# Side-chain replacements in a minibinder against a Lon N-terminal domain protein

The target was a Lon N-terminal domain-containing protein from Myxococcota, possibly one domain of the full protein. Its site comprised a largely nonpolar set of strands, together with a loop and neighbouring helices.

Target sequence: MSESRRKTSLEEALDAIPVFPLPQVVLFPEALLPLHIFEPRYRAMIRDCLDTHGAIAIAQLMNGEDEWGQPAFHSVCGGGVILEHHPLPDGRSNIVVLGRARLRLVELPPDDPERFPYRRAKATVLEPLDVSVPETERTALVATASMFSNEVRIHDASFVFQVPASLPAGQLADVCAGQLVVDPTMRQAILEELDPRERVQMVTSQLAIQHGAMLKDDVSRVLN

Starting 93-residue minibinder: SLFNFQIQYLLRQMRDWLHEYGPPEMTNEEKDRELDEFLREAIRETADELGLDPVIRVDDGNLIVTIETDDEDKQLEFLARLFRRFFRRFFGN

Here is the predicted structure of the unmutated complex.
């Protein structure tokens, strides 16, 4: 298998990026997403990616169908590159996708299923807005994320998340969302938000909600 | 740093994958022990290949790994090679 280092960039794939639609999965920039590849269509997709640009879009499935009768997916998704590909003896594989950007997808019409048994889209990279985030709001996010992850660790001692407080605020929000936000609808909404100040506020608020819910669940167990 | 966050995230993913997809005859406690032994050696070997100097600490039984480097190519190569070593060790390739 070839070296996982890419000469190709996500930009080389934008005219027809392969789409991996997944239920309840949202890929944030700079996140690592390991995937087990077993379905023949996705084996073909990964092979094509590795032979060309190495890029893939991870799009969360939604209810309903597209205009061609296929399961619908959210048009804003995470775009990434295949960082590592580990083939298994039976033709399956494990891959790791590194998130690189937010994409807006416009799905391409279905093509010859023998050549493209997977979905493809034209993609546009969505750039974060150049909005400053007040230090007080950044600090609130760090504090809230730290408190929530400590509470998670009480229930799972193997959970380790050291808040990378030195990151730019928008990246910090993405890291916290990817690691700590559970609700797939909220993860999708955060991914769709290009304003980094809004993302910081959304993540902070959601983690406070999740922390409160976790504490209420603990009290319920004790009283019962 | 982002890189050190990605290292910790990868270590957690390896544990979860080993629990989910590892040998069914091994308990999760056995899997954790084997993974810890593997990681202590694999992190240093992978870092040595790339001229990196890892600092490894233990916090509540969890390995905390930090590597100080601004070289993005080495960062990505470290993650990729460590992951490859993991799959070869536990999933046979």
């Amino acid at each position: 298998m070839s070296e996982s280092r890419r000469k190709t960039s996500l930009e080389e794939a934008l005219d027809a990026i392969p789409v991996f639609p997944l239920p309840q999965v949202v890929l944030f920039p700079e996140a690592l997403l390991p995937l087990h590849i077993f379905e023949p269509r996705y084996r073909a997709m990964i092979r094509d990616c590795l032979d060309t640009h190495g890029a893939i879009a991870i799009a969360q499935l939604m209810n309903g169908e597209d205009e061609w009768g296929q399961p619908a997916f959210h048009s804003v998704c995470g775009g990434g590159v295949i960082l590592e590909h580990h083939p298994l003896p039976d033709g399956r594989s494990n891959i790791v996708v590194l998130g690189r950007a937010r994409l807006r997808l416009v799905e391409l019409p279905p093509d010859d299923p023998e050549r493209f048994p997977y979905r493809r889209a034209k993609a546009t990279v969505l750039e974060p807005l150049d909005v400053s985030v007040p230090e007080t709001e950044r600090t609130a996010l760090v504090a809230t994320a730290s408190m929530f992850s400590n509470e998670v660790r009480i229930h799972d001692a193997s959970f380790v998340f050291q808040v990378p407080a030195s990151l730019p605020a928008g990246q910090l929000a993405d890291v916290c969302a990817g690691q700590l936000v559970v609700d797939p609808t909220m993860r999708q909404a955060i991914l769709e938000e290009l304003d980094p100040r809004e993302r910081v506020q959304m993540v902070t608020s959601q983690l406070a909600i999740q922390h409160g819910a976790m504490l209420k669940d603990d009290v319920s167990r004790v009283l019962n | 740093s982002l890189f050190n966050f990605q290292i910790q995230y990868l270590l957690r993913q390896m544990r979860d994958w080993l629990h989910e997809y590892g040998p069914p005859e091994m308990t999760n406690e056995e899997k954790d022990r084997e993974l810890d032994e593997f990681l202590r050696e694999a992190i240093r070997e992978t870092a040595d290949e790339l001229g990196l100097d890892p600092v490894i600490r233990v916090d509540d039984g969890n390995l905390i790994v930090t590597i100080e480097t601004d070289d993005e190519d080495k960062q990505l190569e470290f993650l990729a090679r460590l992951f490859r070593r993991f799959f070869r060790r536990f999933f046979g390739n």

Binder helix 1 lay across target residues Glu30 to His36 and reached Gln179, while helix 3 covered target Leu83, Glu84, His86 and Val96. The binder's strands met the target between Arg153 and Val160. All structures and binding effects described here were computed, not measured. Each candidate was made from the best design so far and compared with it.

## 1. Arg84→Lys

Arg84, in binder helix 3, rested against target Glu84 and formed a salt bridge with it. Lysine left predicted affinity about the same and was not kept. It retained the packing without the salt bridge, suggesting that this particular pairing was dispensable.

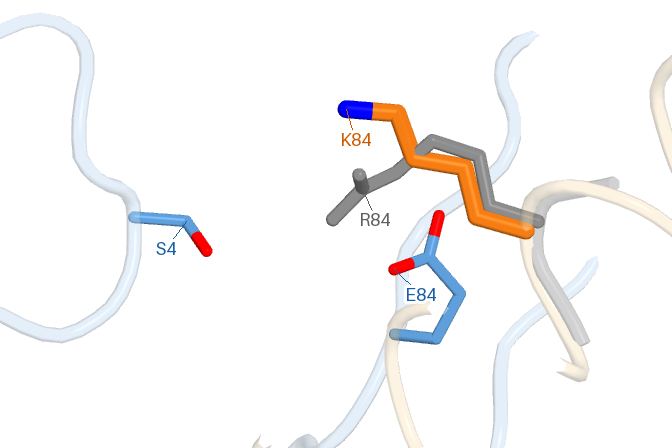
Arg84→Lys near target Ser4 and Glu84, with the old side chain in gray, the new one in orange and target residues in blue. These views use one predicted model apiece and draw its polar contacts as dashes; the text counts only contacts that most of the models share.

## 2. Asn93→Ser

The binder's last residue, Asn93, only brushed target His86 and Pro87. The candidate came out level in the prediction and was set aside. Serine made no lasting contact, and there was probably little to lose at this chain end.

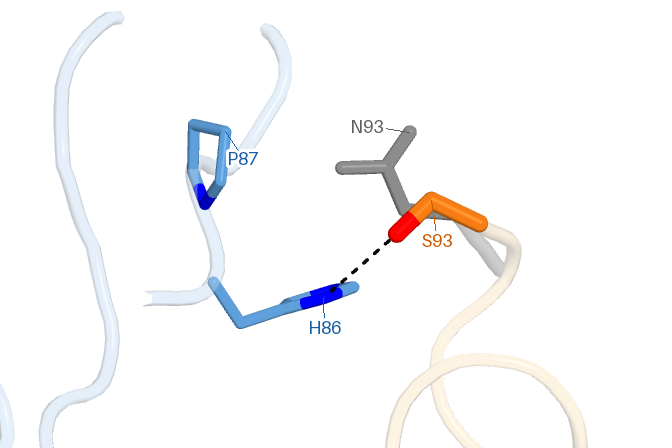
Asn93→Ser beside target His86 and Pro87.

## 3. Arg57→Lys

Arg57, in binder strand 1, had marginal contact with target Gln162. The replacement was not expected to alter affinity and was dropped. Lysine had no stable target partner, and binder Asp60 lost its salt bridge to target Arg153, so neither interaction appeared important.

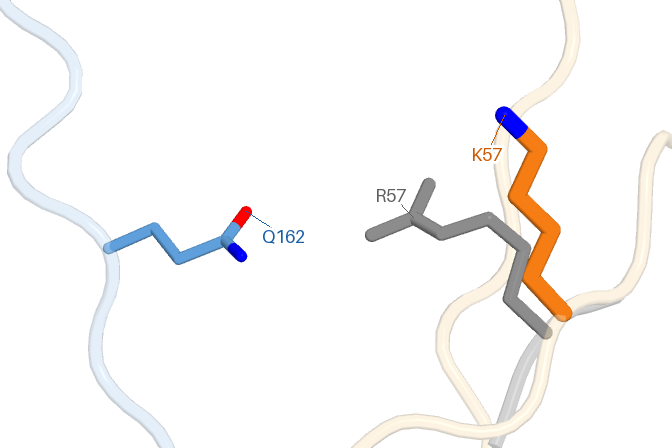
Arg57→Lys beside target Gln162.

## 4. Lys74→Ile

Lys74, in binder helix 3, made no consistent contact with the target. Predicted binding was essentially unchanged, and lysine stayed. Isoleucine did not engage the target either, which likely explains the indifference to losing a charge.

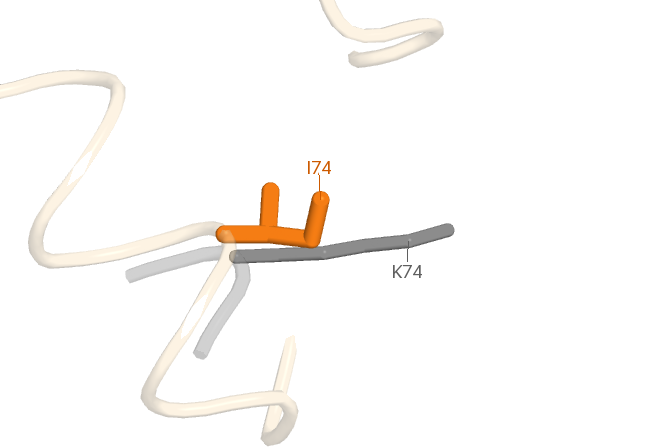
Lys74→Ile, with no target residue near enough to be drawn.

## 5. Leu76→Gly

Leu76, also in binder helix 3, lightly touched target Leu83, Leu98 and Arg100. This candidate was predicted to bind far more weakly and was rejected. Glycine kept only a glancing contact with target Leu83. The small contacts lost hardly account for the penalty; glycine may have destabilized the helix and left a gap in the nonpolar packing.

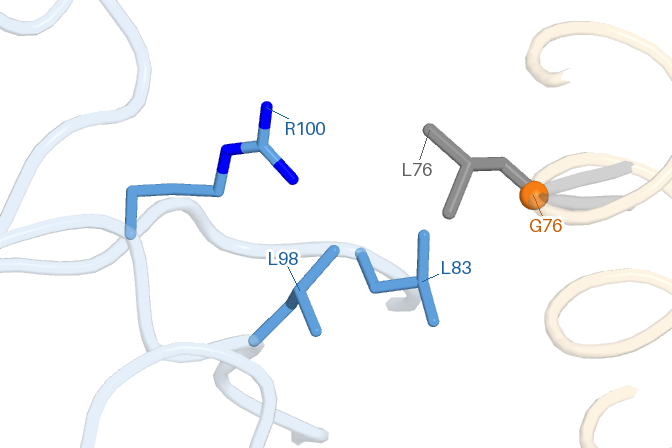
Leu76→Gly with target Leu83, Leu98 and Arg100.

## 6. Asp59→Glu

Asp59, in binder strand 1, held target Arg153 through a backbone hydrogen bond and a salt bridge. Glutamate came out even in the prediction, so the starting design remained the best so far. The longer side chain merely grazed target Gln162, and both it and binder Asp60 lost their bonds to target Arg153. These bonds apparently contributed little, perhaps because water competes for them.

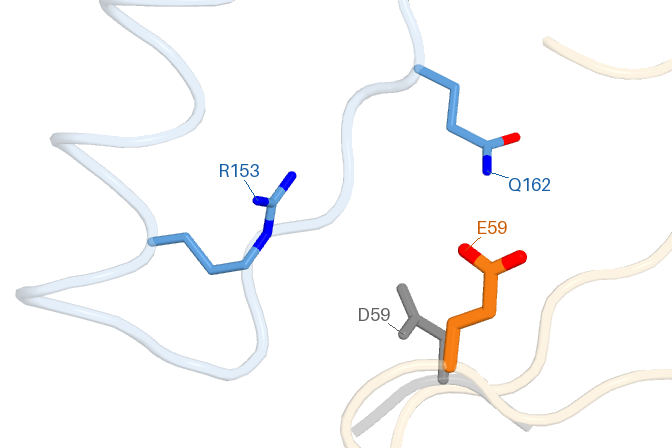
Asp59→Glu with target Arg153 and Gln162.

## 7. Tyr9→Leu

Tyr9, in binder helix 1, lay against target Leu32 and Gln179 and hydrogen-bonded to the Leu32 backbone. The replacement was expected to enhance affinity and was carried forward. Leucine retained only the packing against target Leu32, which binder Gln13 now also contacted, while binder Asp60 lost its salt bridge to target Arg153. A smaller aliphatic residue may have let the helix settle better on this nonpolar strand.

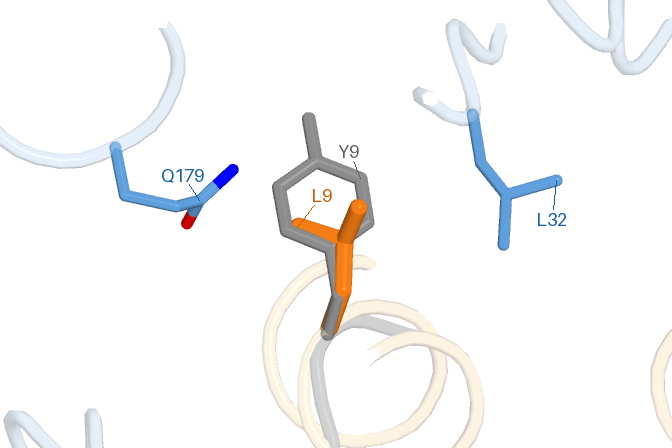
Tyr9→Leu with target Leu32 and Gln179.

## 8. Gly92→Arg

Gly92, in the binder's tail, made a backbone hydrogen bond to target His86. Arginine had no clear effect on predicted affinity and was not adopted. It gave up that bond for a faint contact with target Pro89, and binder Ile64 came away from target Val160. Both losses seemed tolerable.

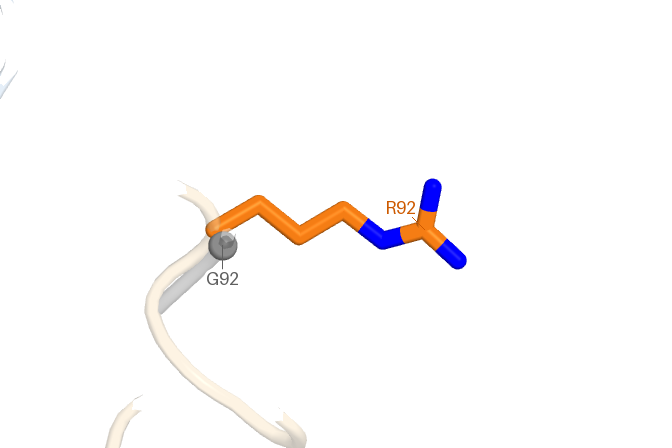
Gly92→Arg, with no target residue close enough to show.

## 9. Asn62→Ser

Asn62, in binder strand 2, hydrogen-bonded to the backbone of target Ala157 and leaned on target Val160. Serine came out behind in the prediction, so asparagine stayed. The new side chain only skimmed target Arg153, Ala157, Ser158 and Val160, and was probably too short to hold the loop backbone.

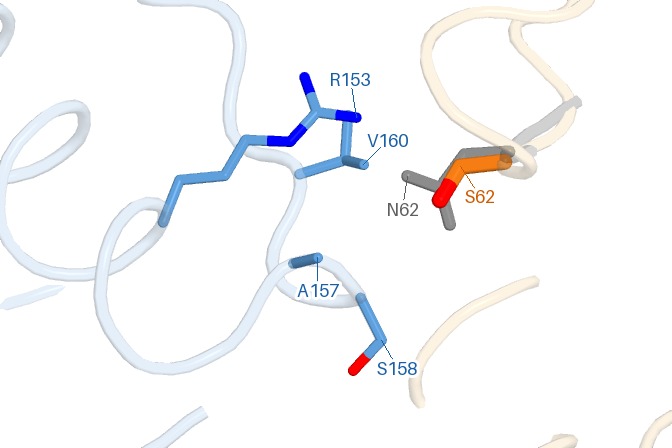
Asn62→Ser with target Arg153, Ala157, Ser158 and Val160.

## 10. Arg84→Met

Binder Arg84 still had its packing and salt bridge with target Glu84. Methionine was expected to reduce affinity greatly and was discarded. It contacted target Glu84 and His86, and other helix 3 contacts shifted: binder Leu76 moved from target Leu98 to Leu83, and binder Asp73 and Glu77 reached target Lys7 and Glu3, respectively. Since lysine had been tolerated without a salt bridge, the likelier cause was the loss of positive charge near the acidic target Glu84.

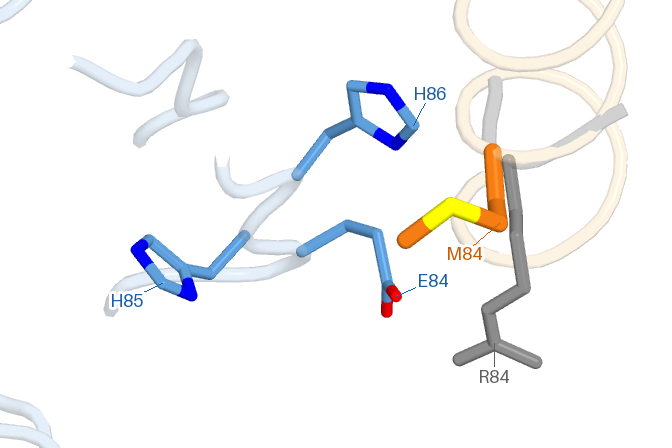
Arg84→Met with target Glu84, His85 and His86.

## 11. Gln13→Leu

Gln13, in binder helix 1, sat against target Leu32 and Pro34 and hydrogen-bonded to the Leu32 backbone. The prediction did not separate this candidate from the best design so far, and glutamine remained. Leucine preserved the packing, and its greater hydrophobicity may have offset the missing bond.

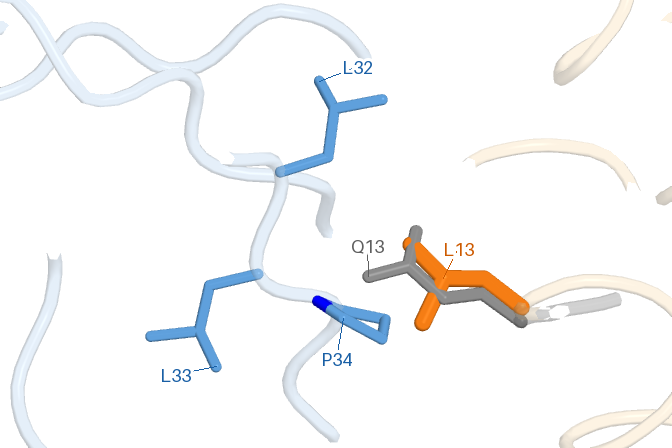
Gln13→Leu with target Leu32, Leu33 and Pro34.

## 12. Trp17→Met

Trp17, in binder helix 1, covered target Pro34, Leu35, His36 and Asn94. With methionine, the design fell far behind in the prediction and was not retained. Contact with target Leu35 and His36 disappeared, suggesting that a thin, flexible chain could not stand in for a broad ring.

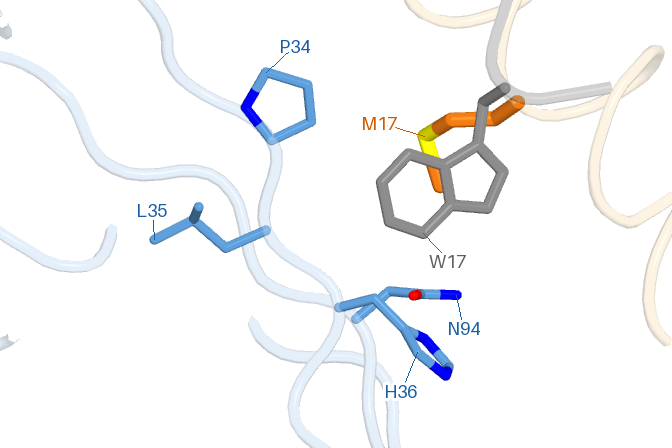
Trp17→Met with target Pro34, Leu35, His36 and Asn94.

## 13. Trp17→Thr

Binder Trp17, on the same target patch, was next replaced by threonine. Much weaker binding was predicted, and tryptophan stayed. Threonine made no persistent target contact, while binder Asp59 and Ile64 lost hold of target Arg153 and Val160, respectively. The small, β-branched residue probably left the patch uncovered and suited the helix poorly.

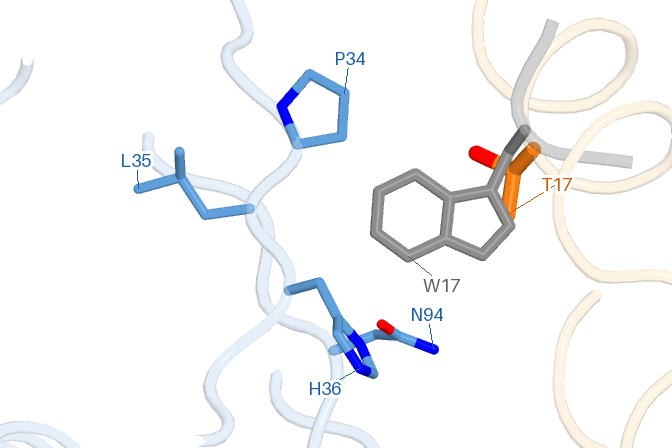
Trp17→Thr with target Pro34, Leu35, His36 and Asn94.

## 14. Asp60→Pro

Asp60, in the loop between the binder's strands, now had only slight contact with target Arg153 and Ala157. The candidate was predicted to bind more weakly and was rejected. Proline grazed target Arg153, binder Asp59 lost its backbone bond to that residue, and binder Ile64 left target Val160. Similar losses had been harmless earlier, so proline's constraint on the loop may have been responsible.

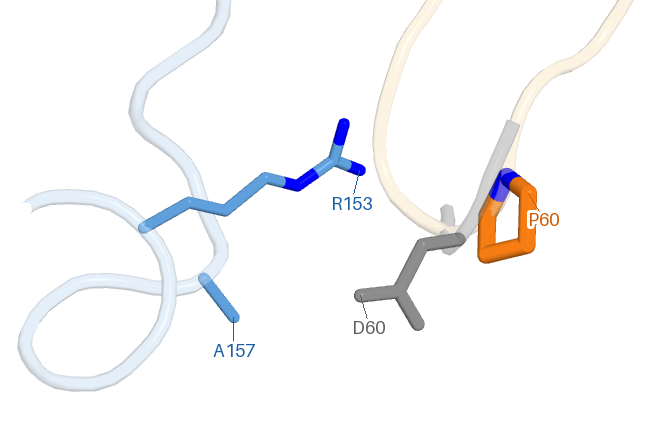
Asp60→Pro with target Arg153 and Ala157.

## 15. Trp17→Phe

Phenylalanine replaced binder Trp17 over target Pro34, Leu35, His36 and Asn94. This candidate came out ahead in the prediction and became the best design so far, retaining Tyr9→Leu. The ring kept all those contacts. Binder Tyr21 gained packing against target His36, and binder Phe87 against target Glu84 and Val96, although binder Leu10 and Leu76 loosened from target Leu32 and Leu98, respectively. A compact aromatic ring plausibly covered the patch while letting its neighbours approach.

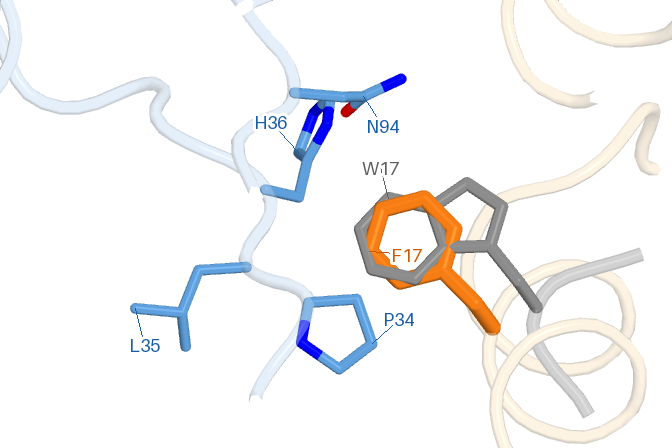
Trp17→Phe with target Pro34, Leu35, His36 and Asn94.

## 16. Leu10→Ala

Leu10, in binder helix 1, by now scarcely reached target Leu32. The alanine candidate was predicted to bind more tightly and was kept. Alanine's contact was just as marginal, but binder Leu9 gained packing against target Ala31. Removing unneeded bulk may have allowed a closer fit.

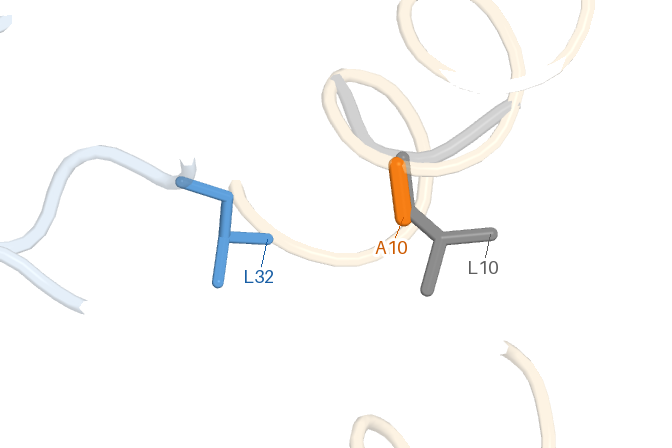
Leu10→Ala beside target Leu32.

## The resulting design

The best design overall carried Tyr9→Leu/Leu10→Ala/Trp17→Phe. It came out far ahead of the starting design in the prediction, with a confidently modelled interface.

Final sequence: SLFNFQIQLALRQMRDFLHEYGPPEMTNEEKDRELDEFLREAIRETADELGLDPVIRVDDGNLIVTIETDDEDKQLEFLARLFRRFFRRFFGN

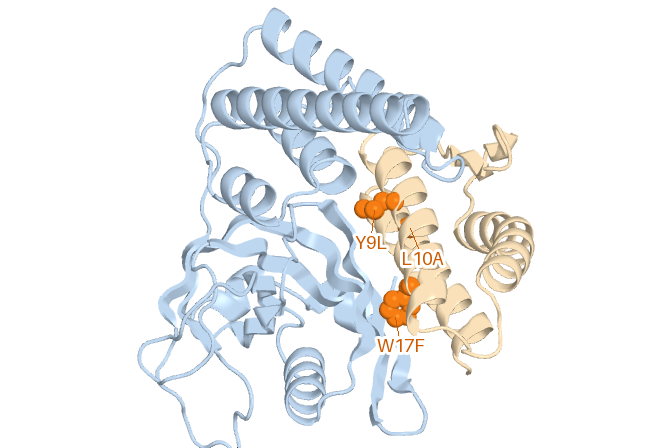
The final complex, with the target in pale blue, the binder in pale orange and side chains that differ from the start as orange spheres.

## What the predictions favor

The predictions favored close, nonpolar packing of binder helix 1 along target Ala31 to His36: leucine at binder position 9, a small alanine at 10 and an aromatic ring at 17, preferably phenylalanine. Binder position 84 favored a positive charge near target Glu84, and position 62 favored asparagine, which reached the target loop's backbone.

In the final model, binder Leu2, Phe5, Phe83 and Phe87 supplied further packing, and binder Gln6 and Arg12 supplied hydrogen bonds, though none of these was varied. The replacements at binder positions 13, 57, 59, 74, 92 and 93 made little difference.

The predictions disfavored methionine or threonine at binder position 17, uncharged methionine at 84, the shorter serine at 62, glycine at helical position 76 and proline at loop position 60.